Changing a nanobody against an AraC-type DNA-binding protein from Burkholderiales

Target sequence: MANDARLLRIAGALLADPARRWSLQAWADWAGLSSRSLSRRFVAETSLRFTAWTQRVRLLRSLEWLADGQPVTRVALELGYDSVSAFIALFKRERGRTPAAYFGRQAAPVGHSGPKLT

Starting nanobody, numbered sequentially along the chain: QVQLQESGGGLVQAGGSLRLSCAASGNTSRISRSGWYRQAPGKEREFVASISVLGGAEYADSVKGRFTISRDNAKNTVYLQMNSLKPEDTAVYYCAVREAGTSLYAPDFDYWGQGTQVTVSS

Computed backbone of the complex, before any changes:
């Protein structure tokens, strides 16, 4: 990962609270560097742009929790999504199937879900 | 709208313990993280601890190993168990919650309680 202590601090905070939706500038301010420096150093050390990395972290954490049997609605909340359908859409885009199909049974991709799911 | 009510503050001797509670009411279904901040006289408000809906906890370095945050989802209540209290822990403790959202500029915590005083005497 990063050798810079400030980048390690940011990565650690995101792993602990992946729902945090701070802007790049807010993260840079919190860690004590400019947003341009954060952006350049993050790409140099991880090969990913900061926003792509944060989305990947959220997806990986979702896979862990869903595999552990957590309800999709609670996982969506944990990751900071204000709607379950927004989370399901992202998950389907990235994994090719809805969370239910991916972990429950083979099914065609599902384009709908609502706040009524558990 | 979420309303928060703290309780459990008071006066305690150094080395003692207190348990703070924060009961949430109103539209609580979208709370994604709950936490505690504190503010001593003449100082800026500082982070103490937070806990997510799935139970992931985060602590300030100054309280790690002494404080434990926990949550009772059925009661919509968050607790802060404070052990091995020091005079430096004297502050007003504020409960705070964050609602789920996708805004890049969303505040870290959206609703705040009125605070409860904790005083640790030497």
């Amino acid at each position: 990962m990063a050798n810079d202590a400030r980048l390690l601090r940011i990565a650690g905070a995101l792993l602990a609270d992946p729902a945090r939706r701070w802007s790049l500038q807010a993260w840079a301010d919190w860690a004590g560097l400019s947003s341009r420096s954060l952006s350049r150093r993050f790409v140099a050390e991880t090969s990913l742009r900061f926003t792509a990395w944060t989305q990947r972290v959220r997806l990986l954490r979702s896979l862990e929790w869903l595999a552990d049997g957590q309800p999709v609605t609670r996982v969506a909340l944990e990751l900071g999504y204000d709607s379950v359908s927004a989370f399901i859409a992202l998950f389907k885009r990235e994994r090719g199937r809805t969370p239910a199909a991916y972990f429950g049974r083979q099914a065609a991709p599902v384009g709908h879900s609502g706040p009524k799911l558990t | 709208q979420v309303q928060l009510q703290e309780s459990g503050g008071g006066l305690v001797q150094a080395g003692g313990s207190l348990r703070l509670s924060c009961a949430a009411s109103g539209n609580t279904s979208r709370i994604s993280r709950s936490g505690w901040y504190r503010q001593a006289p003449g100082k800026e408000r500082e982070f103490v601890a937070s806990i997510s809906v799935l139970g992931g906890a985060e602590y300030a370095d100054s309280v790690k190993g002494r404080f434990t945050i926990s949550r009772d989802n059925a009661k919509n209540t968050v607790y802060l168990q404070m052990n091995s209290l020091k005079p430096e822990d004297t502050a007003v403790y504020y409960c705070a919650v964050r609602e789920a959202g996708t805004s890049l500029y969303a505040p870290d915590f959206d609703y705040w309680g009125q605070g409860t005083q904790v005083t640790v005497s030497s």

All structures and binding effects here are computed predictions, not experimental measurements.

1. Binder R30 grazes target L77 and D82, while binder D108 forms a salt bridge with target R20 and a hydrogen bond with target W22. Good or bad for binding: R to Y at position 30 with D to P at position 108? Result: Predicted to be very bad, so the starting design stays. No reliable bound arrangement emerges. Losing the aspartate's bonds is a plausible cause, but the changes are not separated.

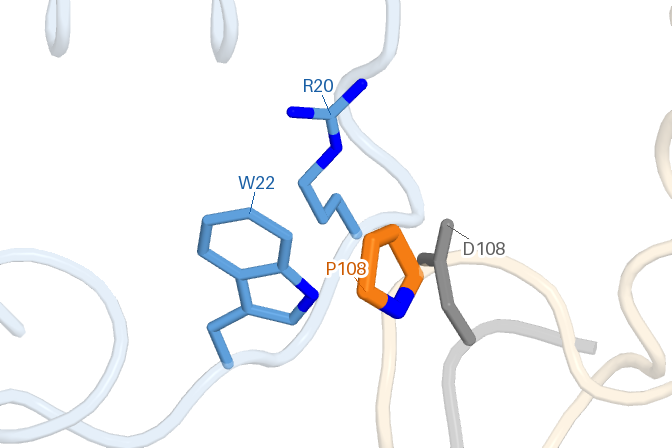
D to P at position 108, with the old side chain gray, the new one orange, and target R20 and W22 blue. Dashes in these pictures mark polar contacts in a single prediction; only those that persist from model to model count as bonds in the text.

2. Binder G56 and A106 make no lasting contact, and L104 only brushes target R21, W22 and S23. Could G to L at position 56, L to W at position 104 and A to P at position 106 give a tighter hold? Result: Yes, a tighter predicted hold, and all three are kept. P106 rests against target W22, L56 lightly reaches a patch including target P18 and W65, and W104 remains peripheral. Added nonpolar contact probably helps.

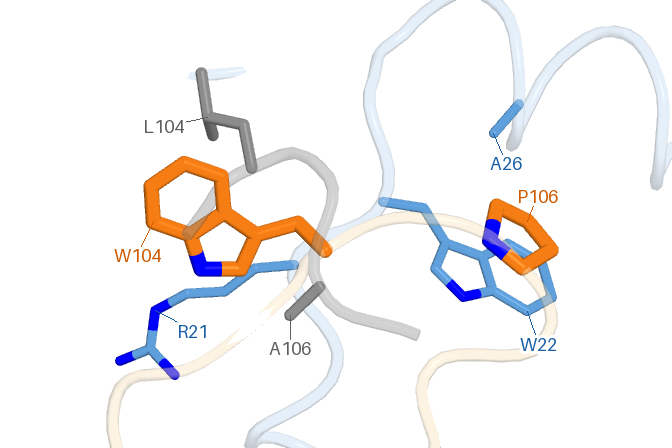
L to W at position 104 and A to P at position 106, with target R21, W22 and A26.

3. In the best design so far, binder R30 in CDR1 pairs with target D82, and V53 in CDR2 lies against target L77. Is R to S at position 30 with V to A at position 53 expected to enhance or reduce affinity? Result: Expected to reduce it, so neither is kept. A53 still meets target L77, but S30 loses the salt bridge, which may be the greater cost.

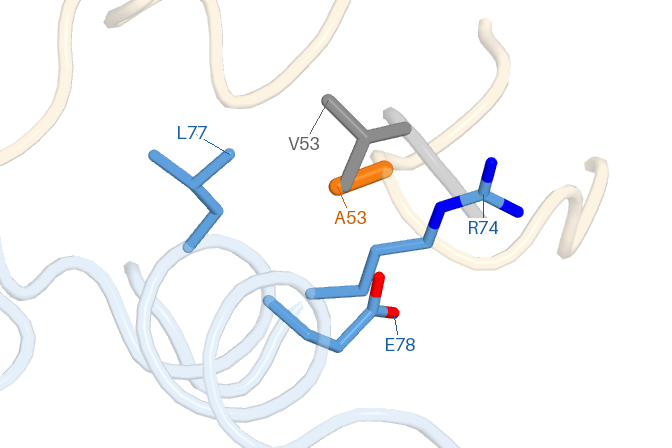
V to A at position 53, with target R74, L77 and E78.

4. Binder L54 in CDR2 nestles among target W65, Q70, R74 and E78. Good or bad for binding: L to A at position 54? Result: Bad in the model, and leucine stays. Of those partners, alanine retains only E78. A methyl group seems too small to fill this site.

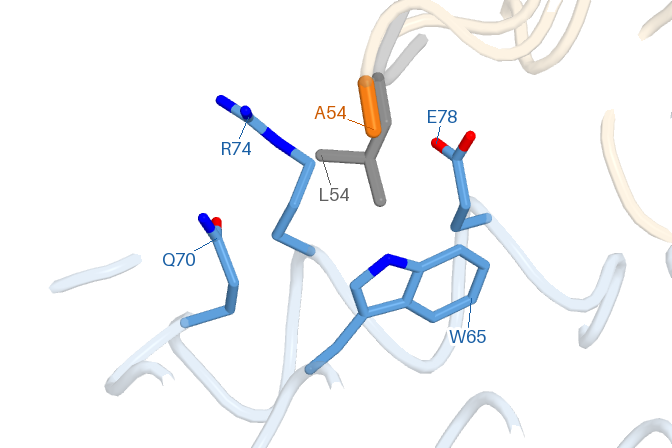
L to A at position 54, with target W65, Q70, R74 and E78.

5. Binder W104 in CDR3 skims target R21, W22 and S23. Could W to Q at position 104 tighten the hold? Result: Yes, the computed hold is tighter, and Q104 carries forward. Its backbone forms a hydrogen bond with that of target S23. A smaller, polar side chain may let the loop settle where the large ring adds little.

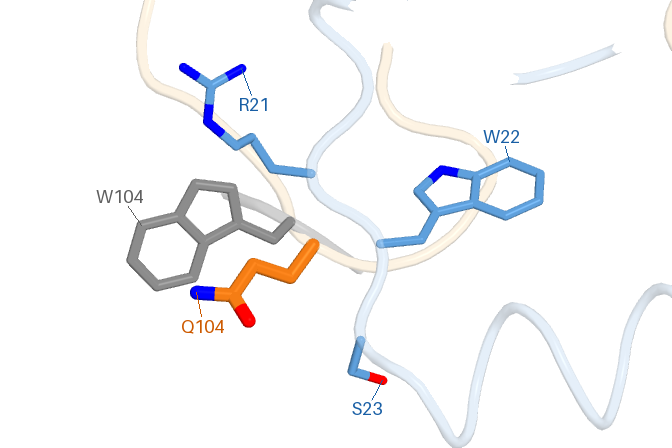
W to Q at position 104, with target R21, W22 and S23.

6. Binder V53 and L54 bond to target E78 through their backbones, and L54 also touches target W65 and Q70. Is V to T at position 53 with L to F at position 54 expected to enhance or reduce affinity? Result: Expected to enhance it, and both are adopted. T53 adds a hydrogen bond to target E78, F54 spreads onto target R74 and V75, and binder L56 settles against target R61 and W65. The hydroxyl, the broader ring or both could be responsible.

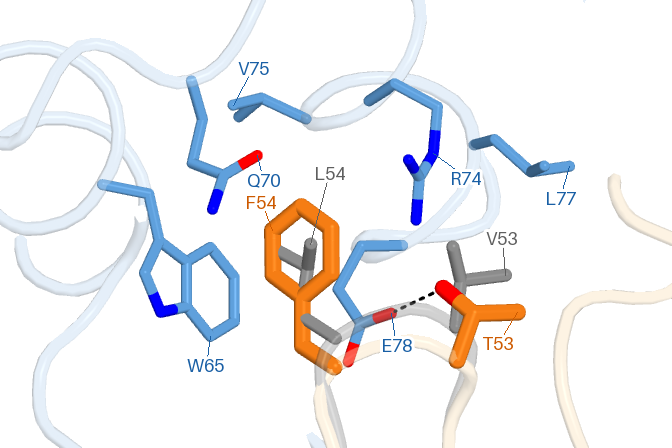
L to F at position 54 and V to T at position 53, with target W65, Q70, R74, V75 and E78.

7. Binder S29 grazes target L77, and Q104 now leans on target R21. Good or bad for binding: S to F at position 29 with Q to W at position 104? Result: Predicted to be bad, and the variant is dropped. The new residues touch the same partners as the old, so contacts do not explain the loss.

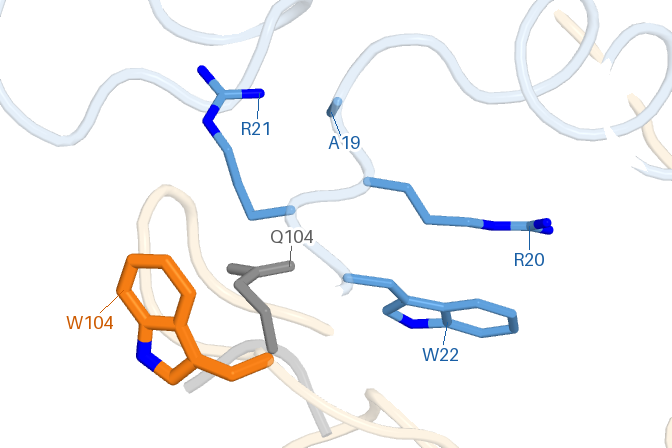
Q to W at position 104, with target A19, R20, R21 and W22.

8. Binder E58 touches target A16 and pairs with target R20, though near the like-charged target D17. Binder G101 bonds backbone to backbone with target G80. Could E to V at position 58 with G to Y at position 101 strengthen the grip? Result: No, the modelled grip is looser, and neither is kept. V58 retains only target A16. Y101 lies along target G80, Y81 and D82, bonding to the D82 backbone instead. These contacts apparently fail to repay the lost salt bridge and glycine bond.

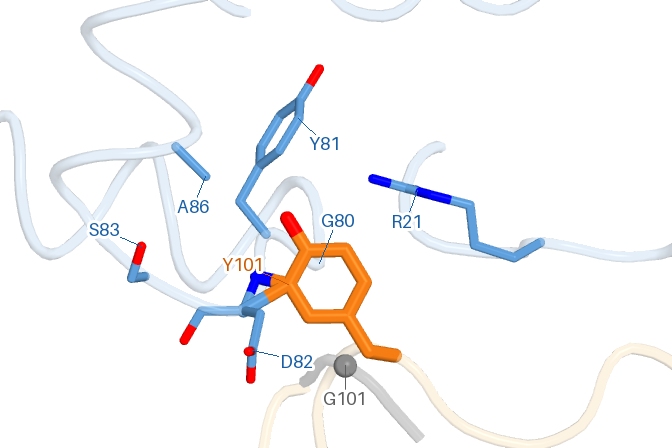
G to Y at position 101, with target G80, Y81 and D82.

9. Binder S29 brushes target L77, Q104 meets target R21, and Y105 has no stable partner. Are S to F at position 29, Q to W at position 104 and Y to E at position 105 together expected to enhance or reduce affinity? Result: Expected to do neither, so the best design so far stands. E105 lightly touches target W22, S23 and A26. It is the only difference from variant 7, so it appears to offset that variant's loss.

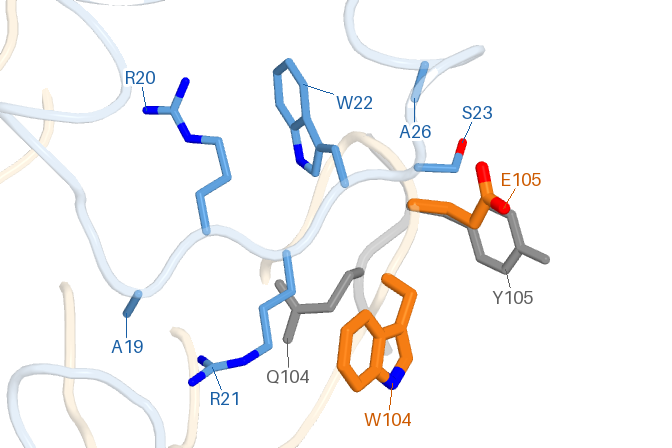
Q to W at position 104 and Y to E at position 105, with target R21, W22, S23 and A26.

10. Binder S52 hydrogen-bonds to target E78, F54 fills the site beside target W65, and R98 forms a salt bridge with target D17. Good or bad for binding: S to N at position 52, F to V at position 54 and R to N at position 98? Result: Very bad by prediction, and all are discarded. The binder shifts, positions 52 and 54 lose their hydrogen bonds to target E78, V54 misses target V75, and N98 finds no partner. Weakening several anchors together probably explains the large drop.

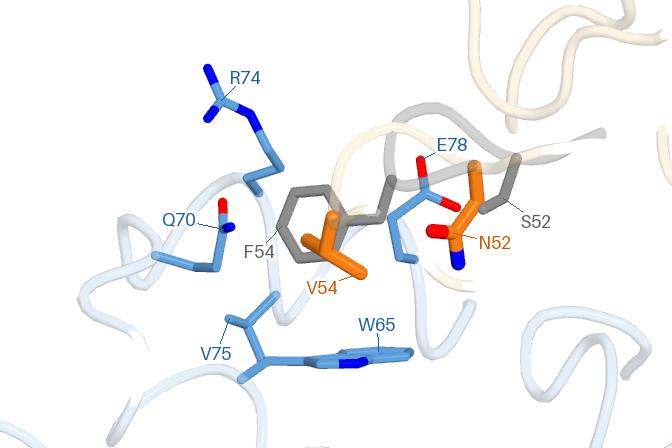
F to V at position 54 and S to N at position 52, with target W65, R74, V75 and E78.

11. Binder R33 pairs with target D17 and bonds to the backbone of target A16, while S52 bonds to target E78. Could R to L at position 33 with S to D at position 52 give a tighter hold? Result: No, the predicted hold is far looser, and neither is kept. The model finds no dependable placement. Leucine cannot form the salt bridge, and aspartate would face a like charge, so either could be at fault.

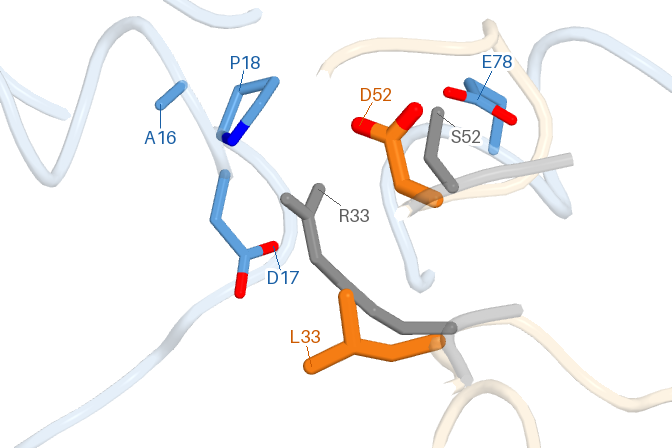
R to L at position 33 and S to D at position 52, overlaid on the earlier design's pose, with target A16, D17 and E78.

12. Binder S29 in CDR1 sits at the fringe of target L77. Is S to F at position 29 alone expected to enhance or reduce affinity? Result: Expected to do neither, and serine stays. The ring makes the same glancing contact, which points to W104 as the likely liability in variant 7.

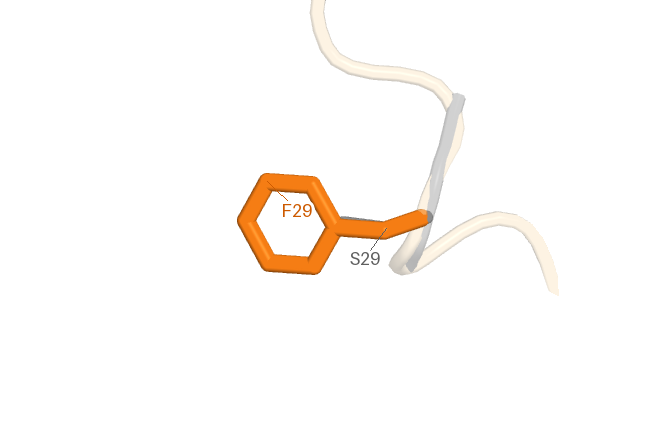
S to F at position 29, with no target residue near enough to draw.

13. Binder L56 lies against target P18, R61 and W65, and Q104 against target R21. Good or bad for binding: L to G at position 56 with Q to L at position 104? Result: Computed to be very bad, so both are rejected. G56 merely grazes target A16, and binder S52 loses its bond to target E78. New bonds to target W22 and R74 do not compensate. L56 may help seat CDR2, although its effect is not isolated.

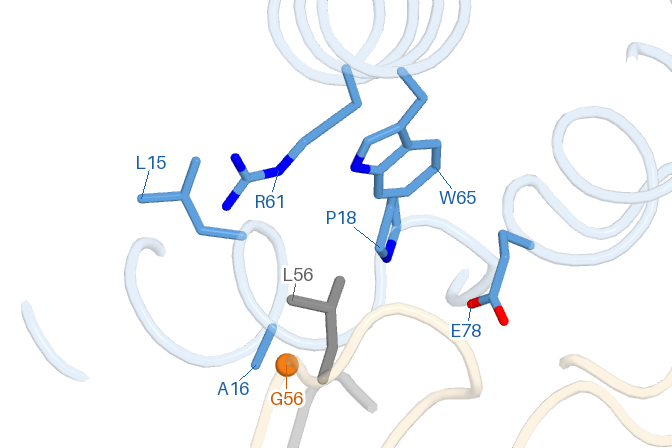
L to G at position 56, with target A16, P18, R61 and W65.

14. Binder A57 skims target A16, and Y105 lacks a lasting contact. Could A to T at position 57 with Y to E at position 105 tighten the hold? Result: Yes, the modelled hold is tighter, and both carry forward. T57 still only skims, while E105 hydrogen-bonds to target S23. Together with variant 9, this suggests that glutamate supplies the gain.

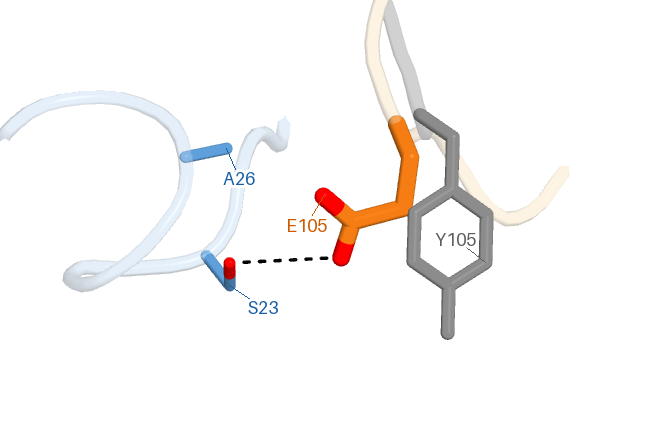
Y to E at position 105, with target S23 and A26.

15. Binder S52 and T53 hydrogen-bond to target E78, and A100 rests on target G80. Are S to P at position 52, T to G at position 53 and A to L at position 100 expected to enhance or reduce affinity? Result: Expected to reduce it greatly, and none is kept. The binder moves, L100 meets target R74, L77 and E78, and positions 52 to 54 lose their bonds to E78. Removing the hydroxyls probably undoes this anchor, and the bulkier leucine may encourage the shift.

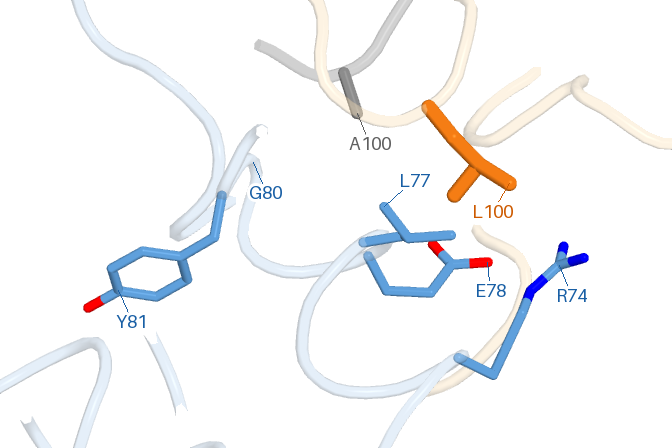
A to L at position 100, with target R74, L77, E78 and G80.

16. In CDR3, binder R98 pairs with target D17, and G101 bonds to the backbone of target G80. Good or bad for binding: R to Y at position 98 with G to Q at position 101? Result: Predicted to be very bad, and the variant is dropped. No trustworthy complex emerges. Tyrosine lacks the charge that suits D17, and the loop may need glycine's flexibility.

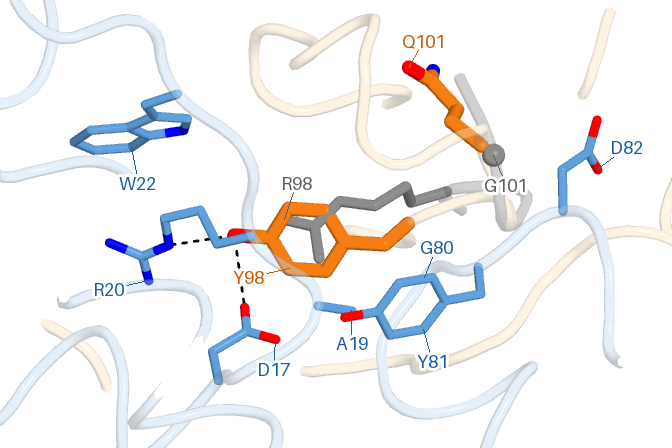
R to Y at position 98 and G to Q at position 101, with target D17, R20 and G80.

17. Binder F54 contacts target W65, Q70, R74, V75 and E78, while binder L56 covers target A16, P18, R61 and W65. Could F to L at position 54 with L to T at position 56 strengthen the grip? Result: No, the predicted grip is looser, and neither is adopted. L54 loses target Q70 and V75, and T56 keeps only target A16. The smaller side chains seem to leave this surface underfilled.

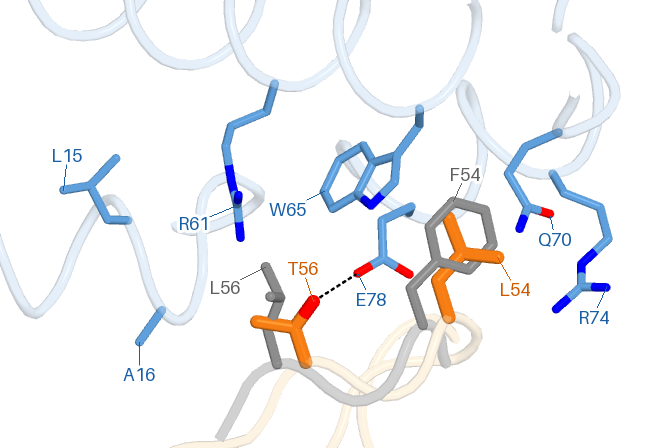
F to L at position 54 and L to T at position 56, with target A16, R61, W65, Q70 and R74.

18. Binder T53 bonds to target E78, L56 spans the patch by target P18 and W65, and R98 pairs with target D17. Are T to N at position 53, L to I at position 56 and R to P at position 98 expected to enhance or reduce affinity? Result: Expected to reduce it sharply, so none is kept. Without a reliable bound structure the cause is uncertain, though proline removes the charge at position 98 and may distort CDR3.

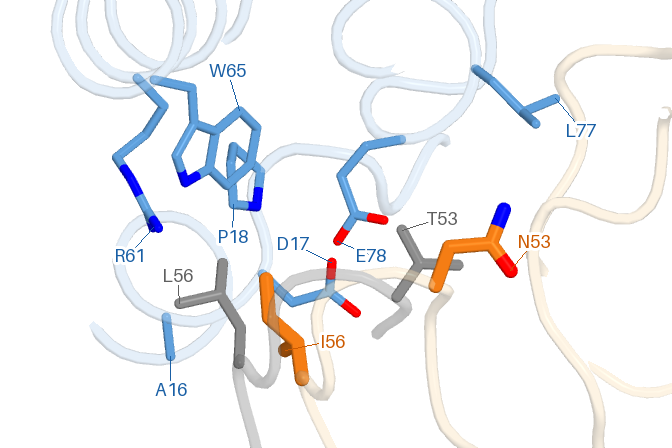
L to I at position 56 and T to N at position 53, with target P18, R61, W65 and E78.

The best design overall is variant 14, predicted to bind far better than the start, with a confidently modelled interface. Its new residues are T53, F54, L56, T57, Q104, E105 and P106.

Final sequence: QVQLQESGGGLVQAGGSLRLSCAASGNTSRISRSGWYRQAPGKEREFVASISTFGLTEYADSVKGRFTISRDNAKNTVYLQMNSLKPEDTAVYYCAVREAGTSQEPPDFDYWGQGTQVTVSS

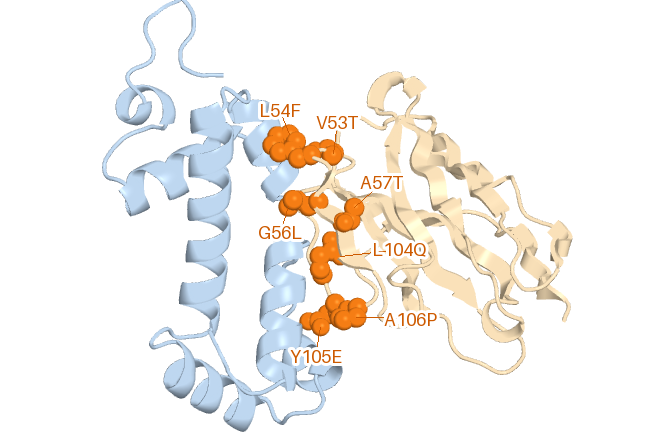
The final complex, with the target pale blue, the binder pale orange and side chains that differ from the start as orange spheres.

The predictions favor a CDR2 with small hydroxyl side chains, S52 and T53, bonding to target E78, and large nonpolar ones, F54 and L56, covering the surface around target W65. They also favor complementary charges, with binder R33 and R98 facing target D17 and binder E58 facing target R20. In CDR3, small A100 and G101 fit against target G80, P106 and D108 engage target W22, and E105 bonds to target S23. Glutamine is preferred to tryptophan at position 104, while a ring at position 29 adds nothing.

The predictions argue against shrinking position 54 or 56, removing the arginines at 33 and 98, enlarging G101, or placing an acid beside target E78. Most of these warnings come from combined changes, so they are less certain than the isolated results at positions 54 and 104.